# Reshaping a nanobody against dihydrofolate reductase

Our target was dihydrofolate reductase from Planctomycetota, an enzyme that reduces dihydrofolate to tetrahydrofolate.

Target sequence: MTRVSLIVAMGTSRVIGNEGEIPWNLPADLAYFKKITMGHPIVMGRKTYESIGRPLPGRRNIVLSRTQSLIPGVELFSSVKEVIEAFSEEEIFIIGGGQIYETFLSCVETIYLTEVAGDFQGDAFFPELDLEEWEEISRRDRFADEKNQHDCCFRVLKRISASI

The site consisted mostly of loops, together with a short strand and parts of helices. Facing it was a nanobody of 123 residues.

Starting nanobody: QVQLQESGGGLVQPGGSLRLSCAASGDLSNVAQMGWYRQAPGHQRELVAVKYSGGRSQYTESVKGRFTISRDNARKMVYLQMNSLKPEDTAVYYCNAILLIDPGGEESIYDYWGQGTQVTVSS

Folding the sequences together gives this model.
Amino acid sequence: MTRVSLIVAMGTSRVIGNEGEIPWNLPADLAYFKKITMGHPIVMGRKTYESIGRPLPGRRNIVLSRTQSLIPGVELFSSVKEVIEAFSEEEIFIIGGGQIYETFLSCVETIYLTEVAGDFQGDAFFPELDLEEWEEISRRDRFADEKNQHDCCFRVLKRISASI
Amino acid sequence: QVQLQESGGGLVQPGGSLRLSCAASGDLSNVAQMGWYRQAPGHQRELVAVKYSGGRSQYTESVKGRFTISRDNARKMVYLQMNSLKPEDTAVYYCNAILLIDPGGEESIYDYWGQGTQVTVSS
């Protein structure tokens, strides 16, 4: 059984990007992202891969795309079903962008959510969550410092709804 | 720390077959993929076949159905079976390995290359 987790950092009003870039610079969040995802397959859309610009070390890099052009260091899959079937008995991490989050959300069991304090201009957003479906199981605040200009909160949310 | 040595290239008539071999040595435990690239004179090197650590294989469109990549972990070998060869397949073929290693904060993508083996398909 594939375990699907999702990791995202978002500002107020669920902003995750603006014109292809993340609106903040938070090294502590990047370190957290690396810590949580290391050793696990990471799943992303083509635009997110292009924004990163290279495969991330220590993890299998998976891009969901219908194109057939090979990308060195990247495994290409064409559908959610194909990904789920390929990683039986593994935990995989959905790392974005917004369309990929939306596409996988019904399969996701755990969300690693970083909430970044502040109002940011944005044109890409994390999907709205149905709060009745999600339980916060962990919460940790982190204050801004000289290298991290915004307060943030690291939350872990688990899916409640297993009855249907 | 990974060394790659290709063999099996040569001259073949159109429609013929060749099997390329790549002998690998060193620490292969963190190899994310092994693959074959080719480079014709005056062209950029192109990835034609890849074998991922999970066992999946993928091919560029021009070789699908004709080329097969395989890996023998016990012998540390990667093979490219090339069937139905065409003059357009004439190139130097390179074995490649990519390692995605996490050294604790630095870039850890290592590309290792063989020296290449010539494949010539006479028209």

Numbering runs sequentially along each chain, without an antibody scheme. At the outset, the nanobody's CDR2 lay along the target's Val74 to Phe77, while CDR3 covered the target's Arg54 to Gly58 and reached Lys34. CDR1 and the framework met the target loop from Gln68 to Gly73.

Every structure and outcome here came from computational prediction, with nothing measured in a laboratory. Each round applied swaps to the incumbent, the best nanobody so far.

## Round 1: Gly54Asp/Ser108Thr

The nanobody's Gly54, in CDR2, grazed target Arg60, and its Ser108, in CDR3, grazed target Pro57. Replacing both left predicted binding essentially unchanged, so the starting design stayed.

Asp54 formed a salt bridge with target Arg60 but sat near the negative target Glu75, and attraction and repulsion may have cancelled. Thr108 still only brushed the target, and nanobody Arg56 lost its salt bridge to target Glu82.

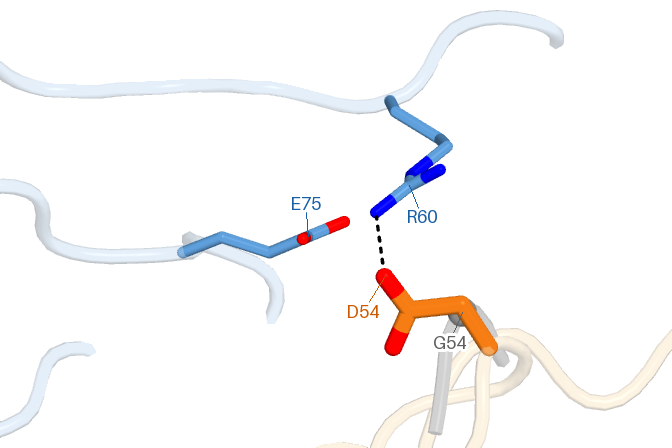
Gly54Asp beside target Arg60 and Glu75, with the old side chain in gray, the new one in orange and target residues in blue. These views use one predicted model apiece and draw its polar contacts as dashes; the text follows the consensus of the predictions, so the two can differ.

## Round 2: Arg56Lys

In CDR2, Arg56 formed salt bridges with target Glu75 and Glu82, hydrogen-bonded to the Leu76 backbone and rested against Phe77. Lysine was predicted to diminish binding and was dropped.

The variant could not be placed reliably on the target. Lysine keeps the charge, so the position probably also depended on arginine's reach and its flat guanidinium group, which donates hydrogen bonds in several directions.

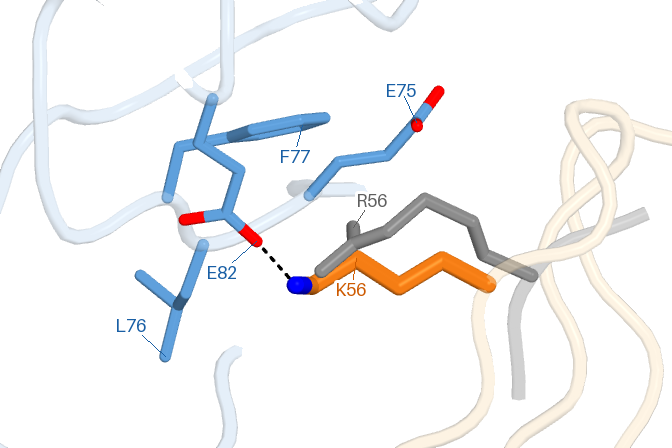
Arg56Lys with target Glu75, Leu76, Phe77 and Glu82.

## Round 3: Gly105Tyr

Gly105, in CDR3, made only glancing contact with target Lys34. With tyrosine there, the modelled interface held level, and the incumbent remained.

The ring found no lasting partner, suggesting that this position had spare room but little to grip. Nanobody Arg56 also lost its salt bridge to target Glu75.

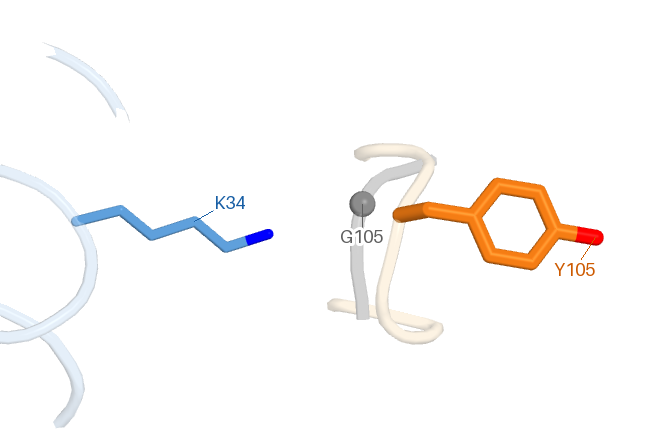
Gly105Tyr near target Lys34.

## Round 4: Leu100Lys/Gly105Ala

Leu100, in CDR3, lay against target Pro55 and Pro57, and its backbone hydrogen-bonded to that of target Gly58. Gly105 skimmed target Lys34. This pair was computed to be strongly unfavorable and was discarded.

No dependable binding pose emerged. Since position 105 had tolerated tyrosine, Lys100 was the likelier culprit, putting a charge against nonpolar proline rings in an arginine-rich loop.

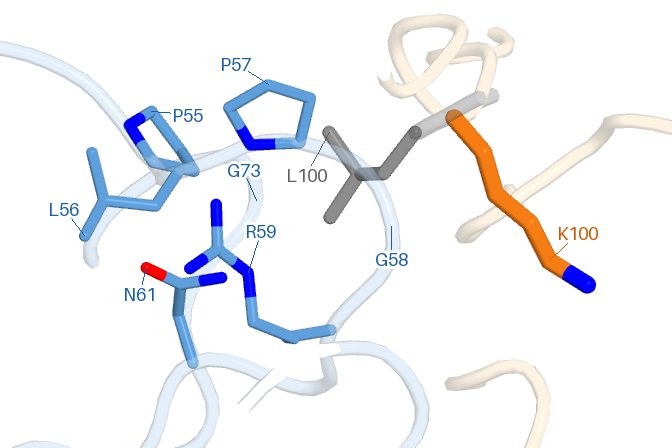
Leu100Lys beside target Pro55, Pro57, Gly58 and Arg59.

## Round 5: Gly104Ser/Gly105Leu

Of these CDR3 glycines, Gly104 had no stable target contact and Gly105 just reached target Lys34. The swaps were expected neither to help nor to hurt, and were not kept.

Neither new side chain engaged the target. Nanobody Leu100 slipped off target Pro57, while nanobody Glu107 and Ile109 left target Arg54, hinting that those particular contacts were dispensable.

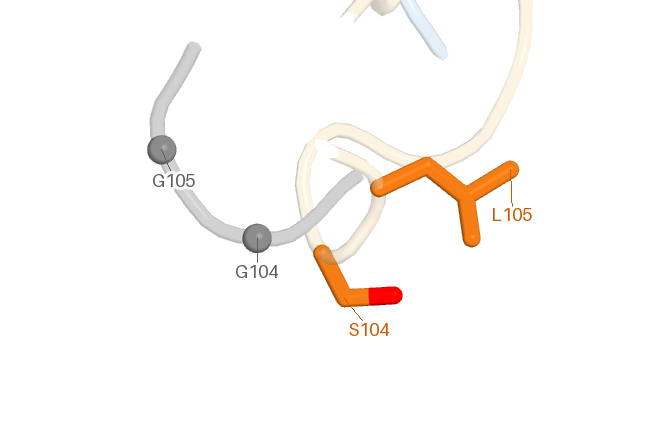
Gly104Ser/Gly105Leu, with the old binder laid onto the new pose and no target residue close enough to draw.

## Round 6: Asp102Pro

Asp102, in CDR3, made a salt bridge with target Lys34 and leaned on target Met38. The modelled interface improved with proline, and this variant became the incumbent.

Pro102 had no consistent target contact. Nanobody Arg56 also lost target Glu82, and nanobody Leu100 lost target Pro57, so the contacts did not explain the gain. Shedding the charge or restricting the backbone may have let CDR3 settle differently.

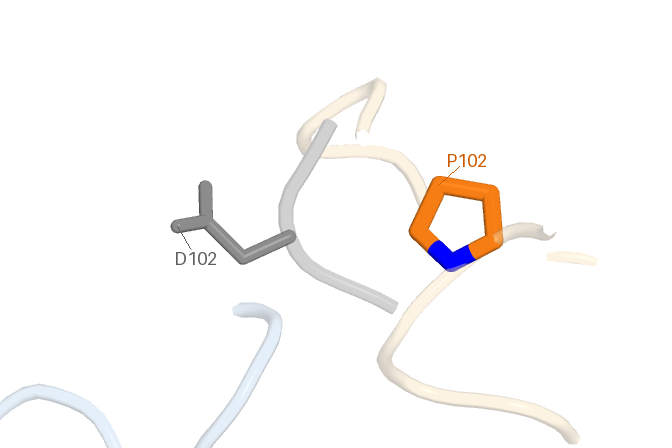
Asp102Pro, with the old binder laid onto the new pose and no target residue close enough to draw.

## Round 7: Tyr52Phe/Gly54Gln

In CDR2, Tyr52 rested on target Val74 and Glu75 and hydrogen-bonded to the Val74 backbone, while Gly54 grazed target Arg60. Together the swaps were predicted to boost binding, and both were carried forward.

Phe52 kept the packing without the hydrogen bond. Gln54 lay against target Arg60, plausibly adding contact without bringing a negative charge near Glu75. Nanobody Arg56 regained its salt bridge to target Glu82. This round alone could not divide the credit.

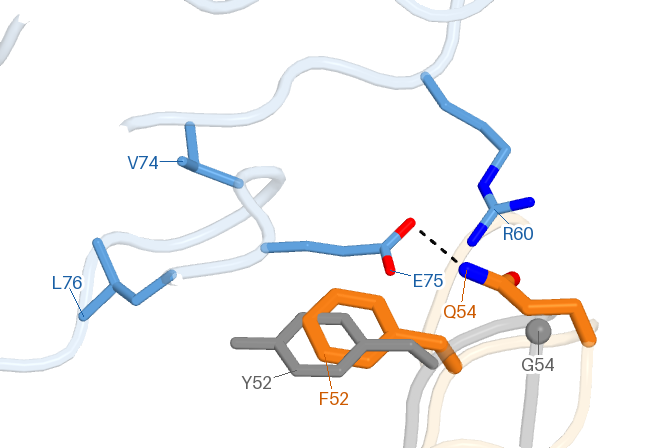
Tyr52Phe/Gly54Gln with target Arg60, Val74, Glu75 and Leu76.

## Round 8: Phe52Ile/Arg56Met

Phe52 covered target Val74 and Glu75, and Arg56 engaged target Leu76, Phe77 and Glu82. With both CDR2 residues replaced, the modelled interface deteriorated sharply, so the incumbent stood.

The prediction settled on no trustworthy arrangement. Isoleucine lacks a broad aromatic face and methionine cannot form a salt bridge, and either loss could have mattered.

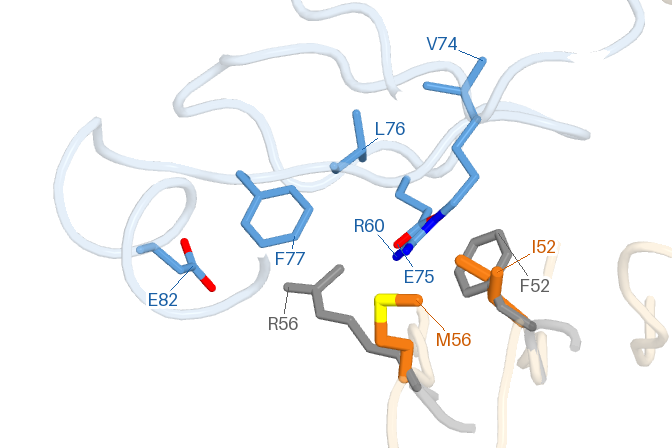
Phe52Ile/Arg56Met on the earlier design's pose, with target Val74, Glu75, Phe77 and Glu82.

## Round 9: Phe52Leu/Tyr59Lys

Again in CDR2, Phe52 sat on target Val74 and Glu75, while Tyr59 lightly touched target Leu70. The combination was expected to hurt badly and was set aside.

The nanobody shifted, leaving Leu52 barely reaching target Asn25 and Lys59 without a steady partner. Nanobody Leu47, Gln54 and Arg56 lost contacts with target Pro72, Arg60 and Leu76, respectively. The ring at 52 may have helped fix the pose, though Lys59 could share the blame.

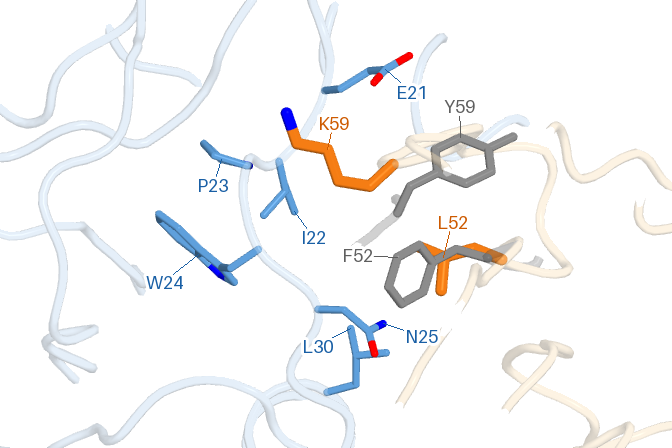
Phe52Leu/Tyr59Lys, with the old binder laid onto the new pose near target Glu21 to Asn25 and Leu30.

## Round 10: Ile98Leu/Ser108Lys

In CDR3, Ile98 pressed against target Pro72, and Ser108 by now had no regular target contact. These swaps were computed to be favorable and joined the incumbent.

Leu98 only skimmed target Pro72 and Gly73, and Lys108 held no target contact, but nanobody Ile109 regained its packing against target Arg54. The benefit may have come indirectly through loop shape, and neither swap was tested alone.

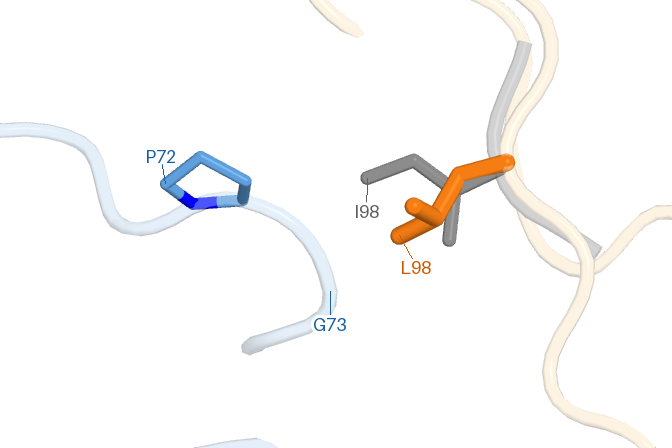
Ile98Leu beside target Pro72 and Gly73.

## Round 11: Phe52Tyr

Phe52 lay over target Val74 and Glu75, and this swap restored the original CDR2 hydroxyl. It was predicted to diminish binding greatly, so phenylalanine stayed.

Tyr52 kept the packing and recovered the hydrogen bond to the target's Val74 backbone. In CDR3, Glu107 left target Pro57, and Ile109 moved from target Arg54 to Pro57. The local contacts did not account for so large a drop, although burying a hydroxyl can cost more than its hydrogen bond repays.

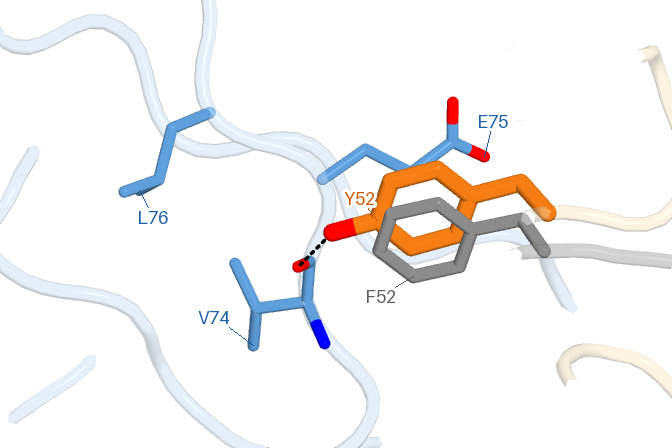
Phe52Tyr with target Val74, Glu75 and Leu76.

## Round 12: Arg56Thr/Glu107Asp

Arg56, in CDR2, held target Leu76, Phe77 and Glu82. Glu107, in CDR3, formed a salt bridge with target Lys34 and rested on Pro57. Shortening both made the modelled interface deteriorate, and neither swap was retained.

Asp107 preserved the glutamate's contacts, whereas Thr56 merely brushed target Glu75. That pointed to the missing arginine as the likelier cause, despite new packing between nanobody Gln58 and target Glu75.

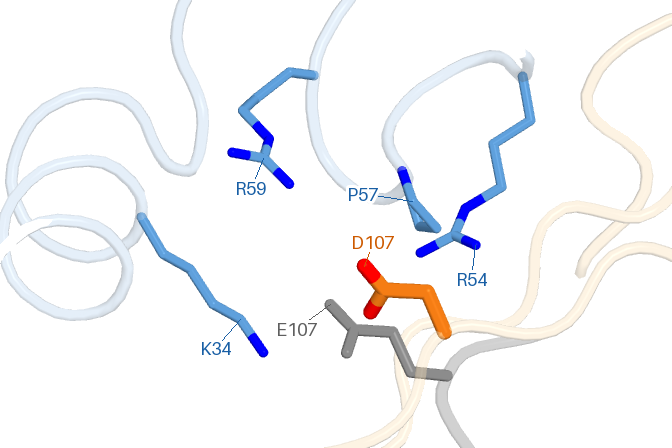
Glu107Asp among target Lys34, Arg54, Pro57 and Arg59.

## Round 13: Gln33His/Ile109Tyr

Gln33, in CDR1, hydrogen-bonded to the target's Gly73 backbone, and Ile109, in CDR3, lay against target Arg54 and Pro55. The pair was expected to hurt, leaving the incumbent in place.

His33 traded its hydrogen bond for packing on target Pro72. Tyr109 kept the old contacts and added a hydrogen bond to the target's Pro55 backbone. Nanobody Gln58 gained target Glu75, while nanobody Thr60 lost target Leu70. Losing the glutamine's bond or adding tyrosine's bulk could each have been costly.

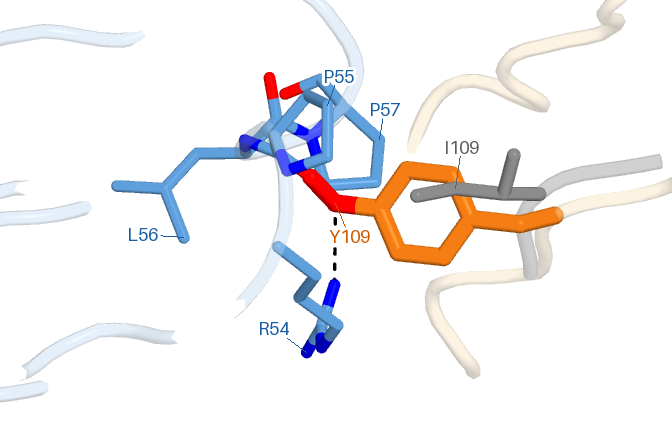
Ile109Tyr beside target Arg54, Pro55, Leu56 and Pro57.

## Round 14: Phe52Tyr/Arg56Pro

Within CDR2, Phe52 contacted target Val74 and Glu75, and Arg56 contacted target Leu76, Phe77 and Glu82. The computed effect was severely unfavorable, and the variant was abandoned.

No convincing pose was found. Tyr52 had already been costly alone, so proline's share was uncertain, though it removed the arginine's charge and may have distorted the backbone.

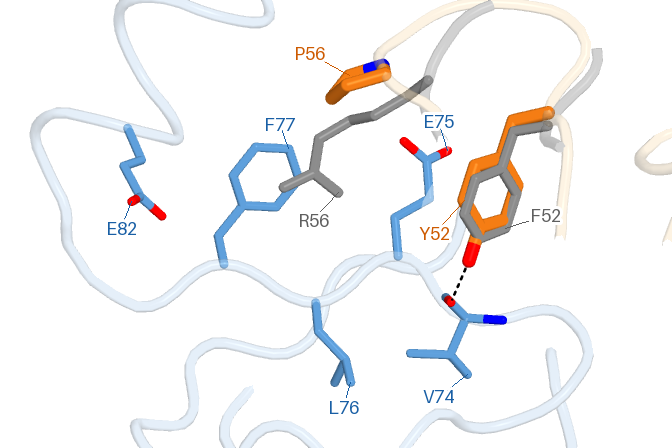
Phe52Tyr/Arg56Pro with target Val74 to Phe77 and Glu82.

## Round 15: Arg56Asn/Leu100Tyr

Arg56 tied CDR2 to target Leu76, Phe77 and Glu82, while Leu100 in CDR3 sat against target Pro55. These swaps were predicted to diminish binding and went no further.

Asn56 kept no stable contact, probably being too short. Tyr100 lay on target Pro57 and Gly58 instead of Pro55. Nanobody Glu107 lost target Pro57, and nanobody Gln58 gained target Glu75. The result fitted a need for arginine but left the tyrosine's own effect open.

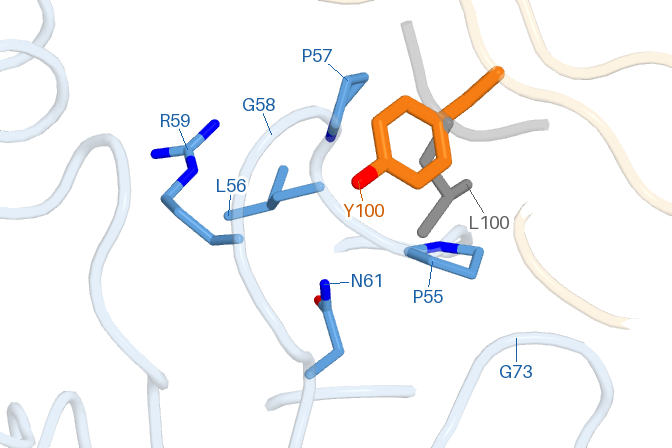
Leu100Tyr beside target Pro55, Pro57, Gly58 and Arg59.

## Round 16: Tyr59Leu/Pro103Ile

Tyr59, in CDR2, grazed target Leu70, and Pro103, in CDR3, nestled against target Lys34 and Met38. Predicted binding hardly moved, so the incumbent was unchanged.

Leu59 kept the light contact, while Ile103 came away from the target. Nanobody Pro102 now packed against target Pro57 and Gly58, and nanobody Glu107 gained a salt bridge to target Arg54, perhaps offsetting that loss.

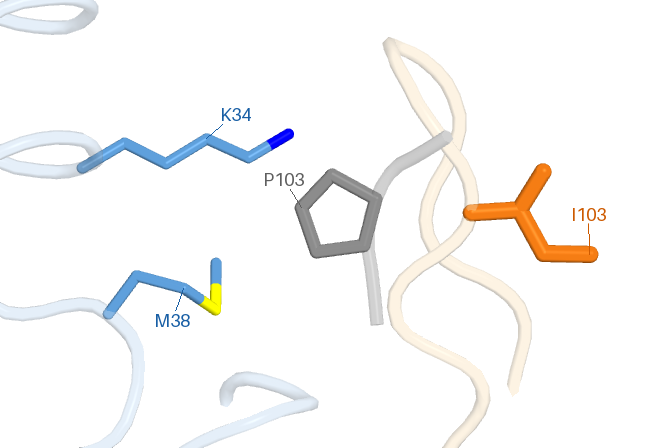
Pro103Ile near target Lys34 and Met38.

## Round 17: Phe52Tyr/Tyr59Phe

This pair added a hydroxyl to Phe52, which covered target Val74 and Glu75, and removed one from Tyr59, at the edge of target Leu70. The modelled interface deteriorated markedly, and both CDR2 swaps were rejected.

Tyr52 again hydrogen-bonded to the target's Val74 backbone, and Phe59 skimmed target Gln68 and Leu70. Given round 11, Tyr52 was probably responsible, although the contacts did not show why.

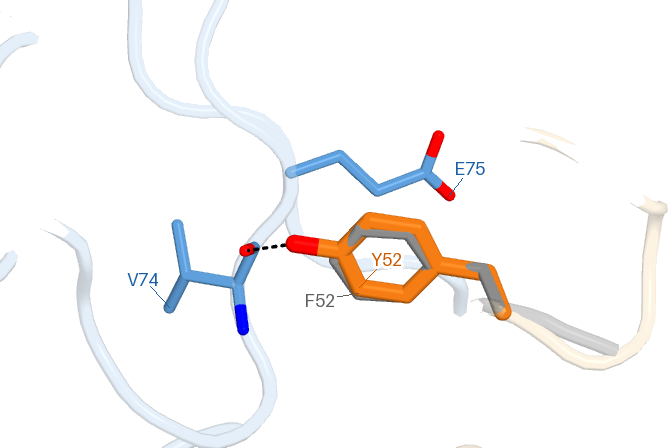
Phe52Tyr with target Val74 and Glu75.

## Round 18: Pro102Val/Pro103Trp

In CDR3, Pro102 lightly touched target Pro57 and Gly58, and Pro103 rested on target Lys34 and Met38. Replacing both was expected to help, and the variant took over as incumbent.

Val102 packed against target Pro57, Trp103 had no persistent target contact, and nanobody Glu107 gained a salt bridge to target Arg54. Removing the prolines may have let the loop fit more closely, though neither swap could be credited individually.

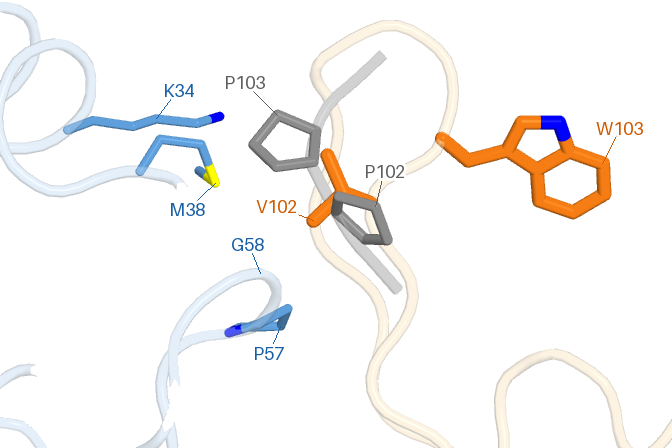
Pro102Val/Pro103Trp with target Lys34, Met38, Pro57 and Gly58.

## What the predictions favored

The round 18 design was the best overall, with a confidently modelled interface and far better predicted binding than the start. It carried Tyr52Phe/Gly54Gln/Ile98Leu/Asp102Val/Pro103Trp/Ser108Lys.

Final nanobody: QVQLQESGGGLVQPGGSLRLSCAASGDLSNVAQMGWYRQAPGHQRELVAVKFSQGRSQYTESVKGRFTISRDNARKMVYLQMNSLKPEDTAVYYCNALLLIVWGGEEKIYDYWGQGTQVTVSS

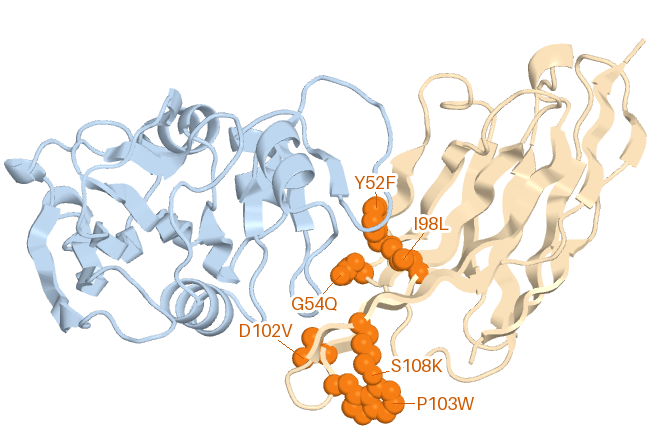
The final complex, with the target in pale blue, the nanobody in pale orange and side chains that differ from the start as orange spheres.

In CDR2, the predictions favored phenylalanine at 52 over target Val74 and Glu75, and arginine at 56 reaching target Glu75, Phe77 and Glu82. Every variant that replaced Phe52 or Arg56 fared worse, although only Phe52Tyr and Arg56Lys were tested alone. Neutral Gln54 accompanied them, lying against target Arg60.

In CDR3, the favored design set nonpolar Leu100, Val102 and Ile109 against the target's Pro55 and Pro57 patch, with acidic Glu107 meeting target Lys34, Arg54 and Arg59. Nanobody positions 103 to 105 and 108 tolerated varied side chains. Around this core, nanobody Gln33 and Gln58 hydrogen-bonded to the target backbone, framework Leu47 covered target Leu70 and Pro72, and framework Lys64 bonded to target Gln68.

The predictions argued against a hydroxyl at nanobody position 52, anything shorter than arginine at 56, aspartate at 102 and, less certainly, an aliphatic residue at 52 or lysine at 100. They favored well-fitted nonpolar surfaces with a few well-placed charges, and an extra hydrogen bond or salt bridge was no guarantee of better predicted binding.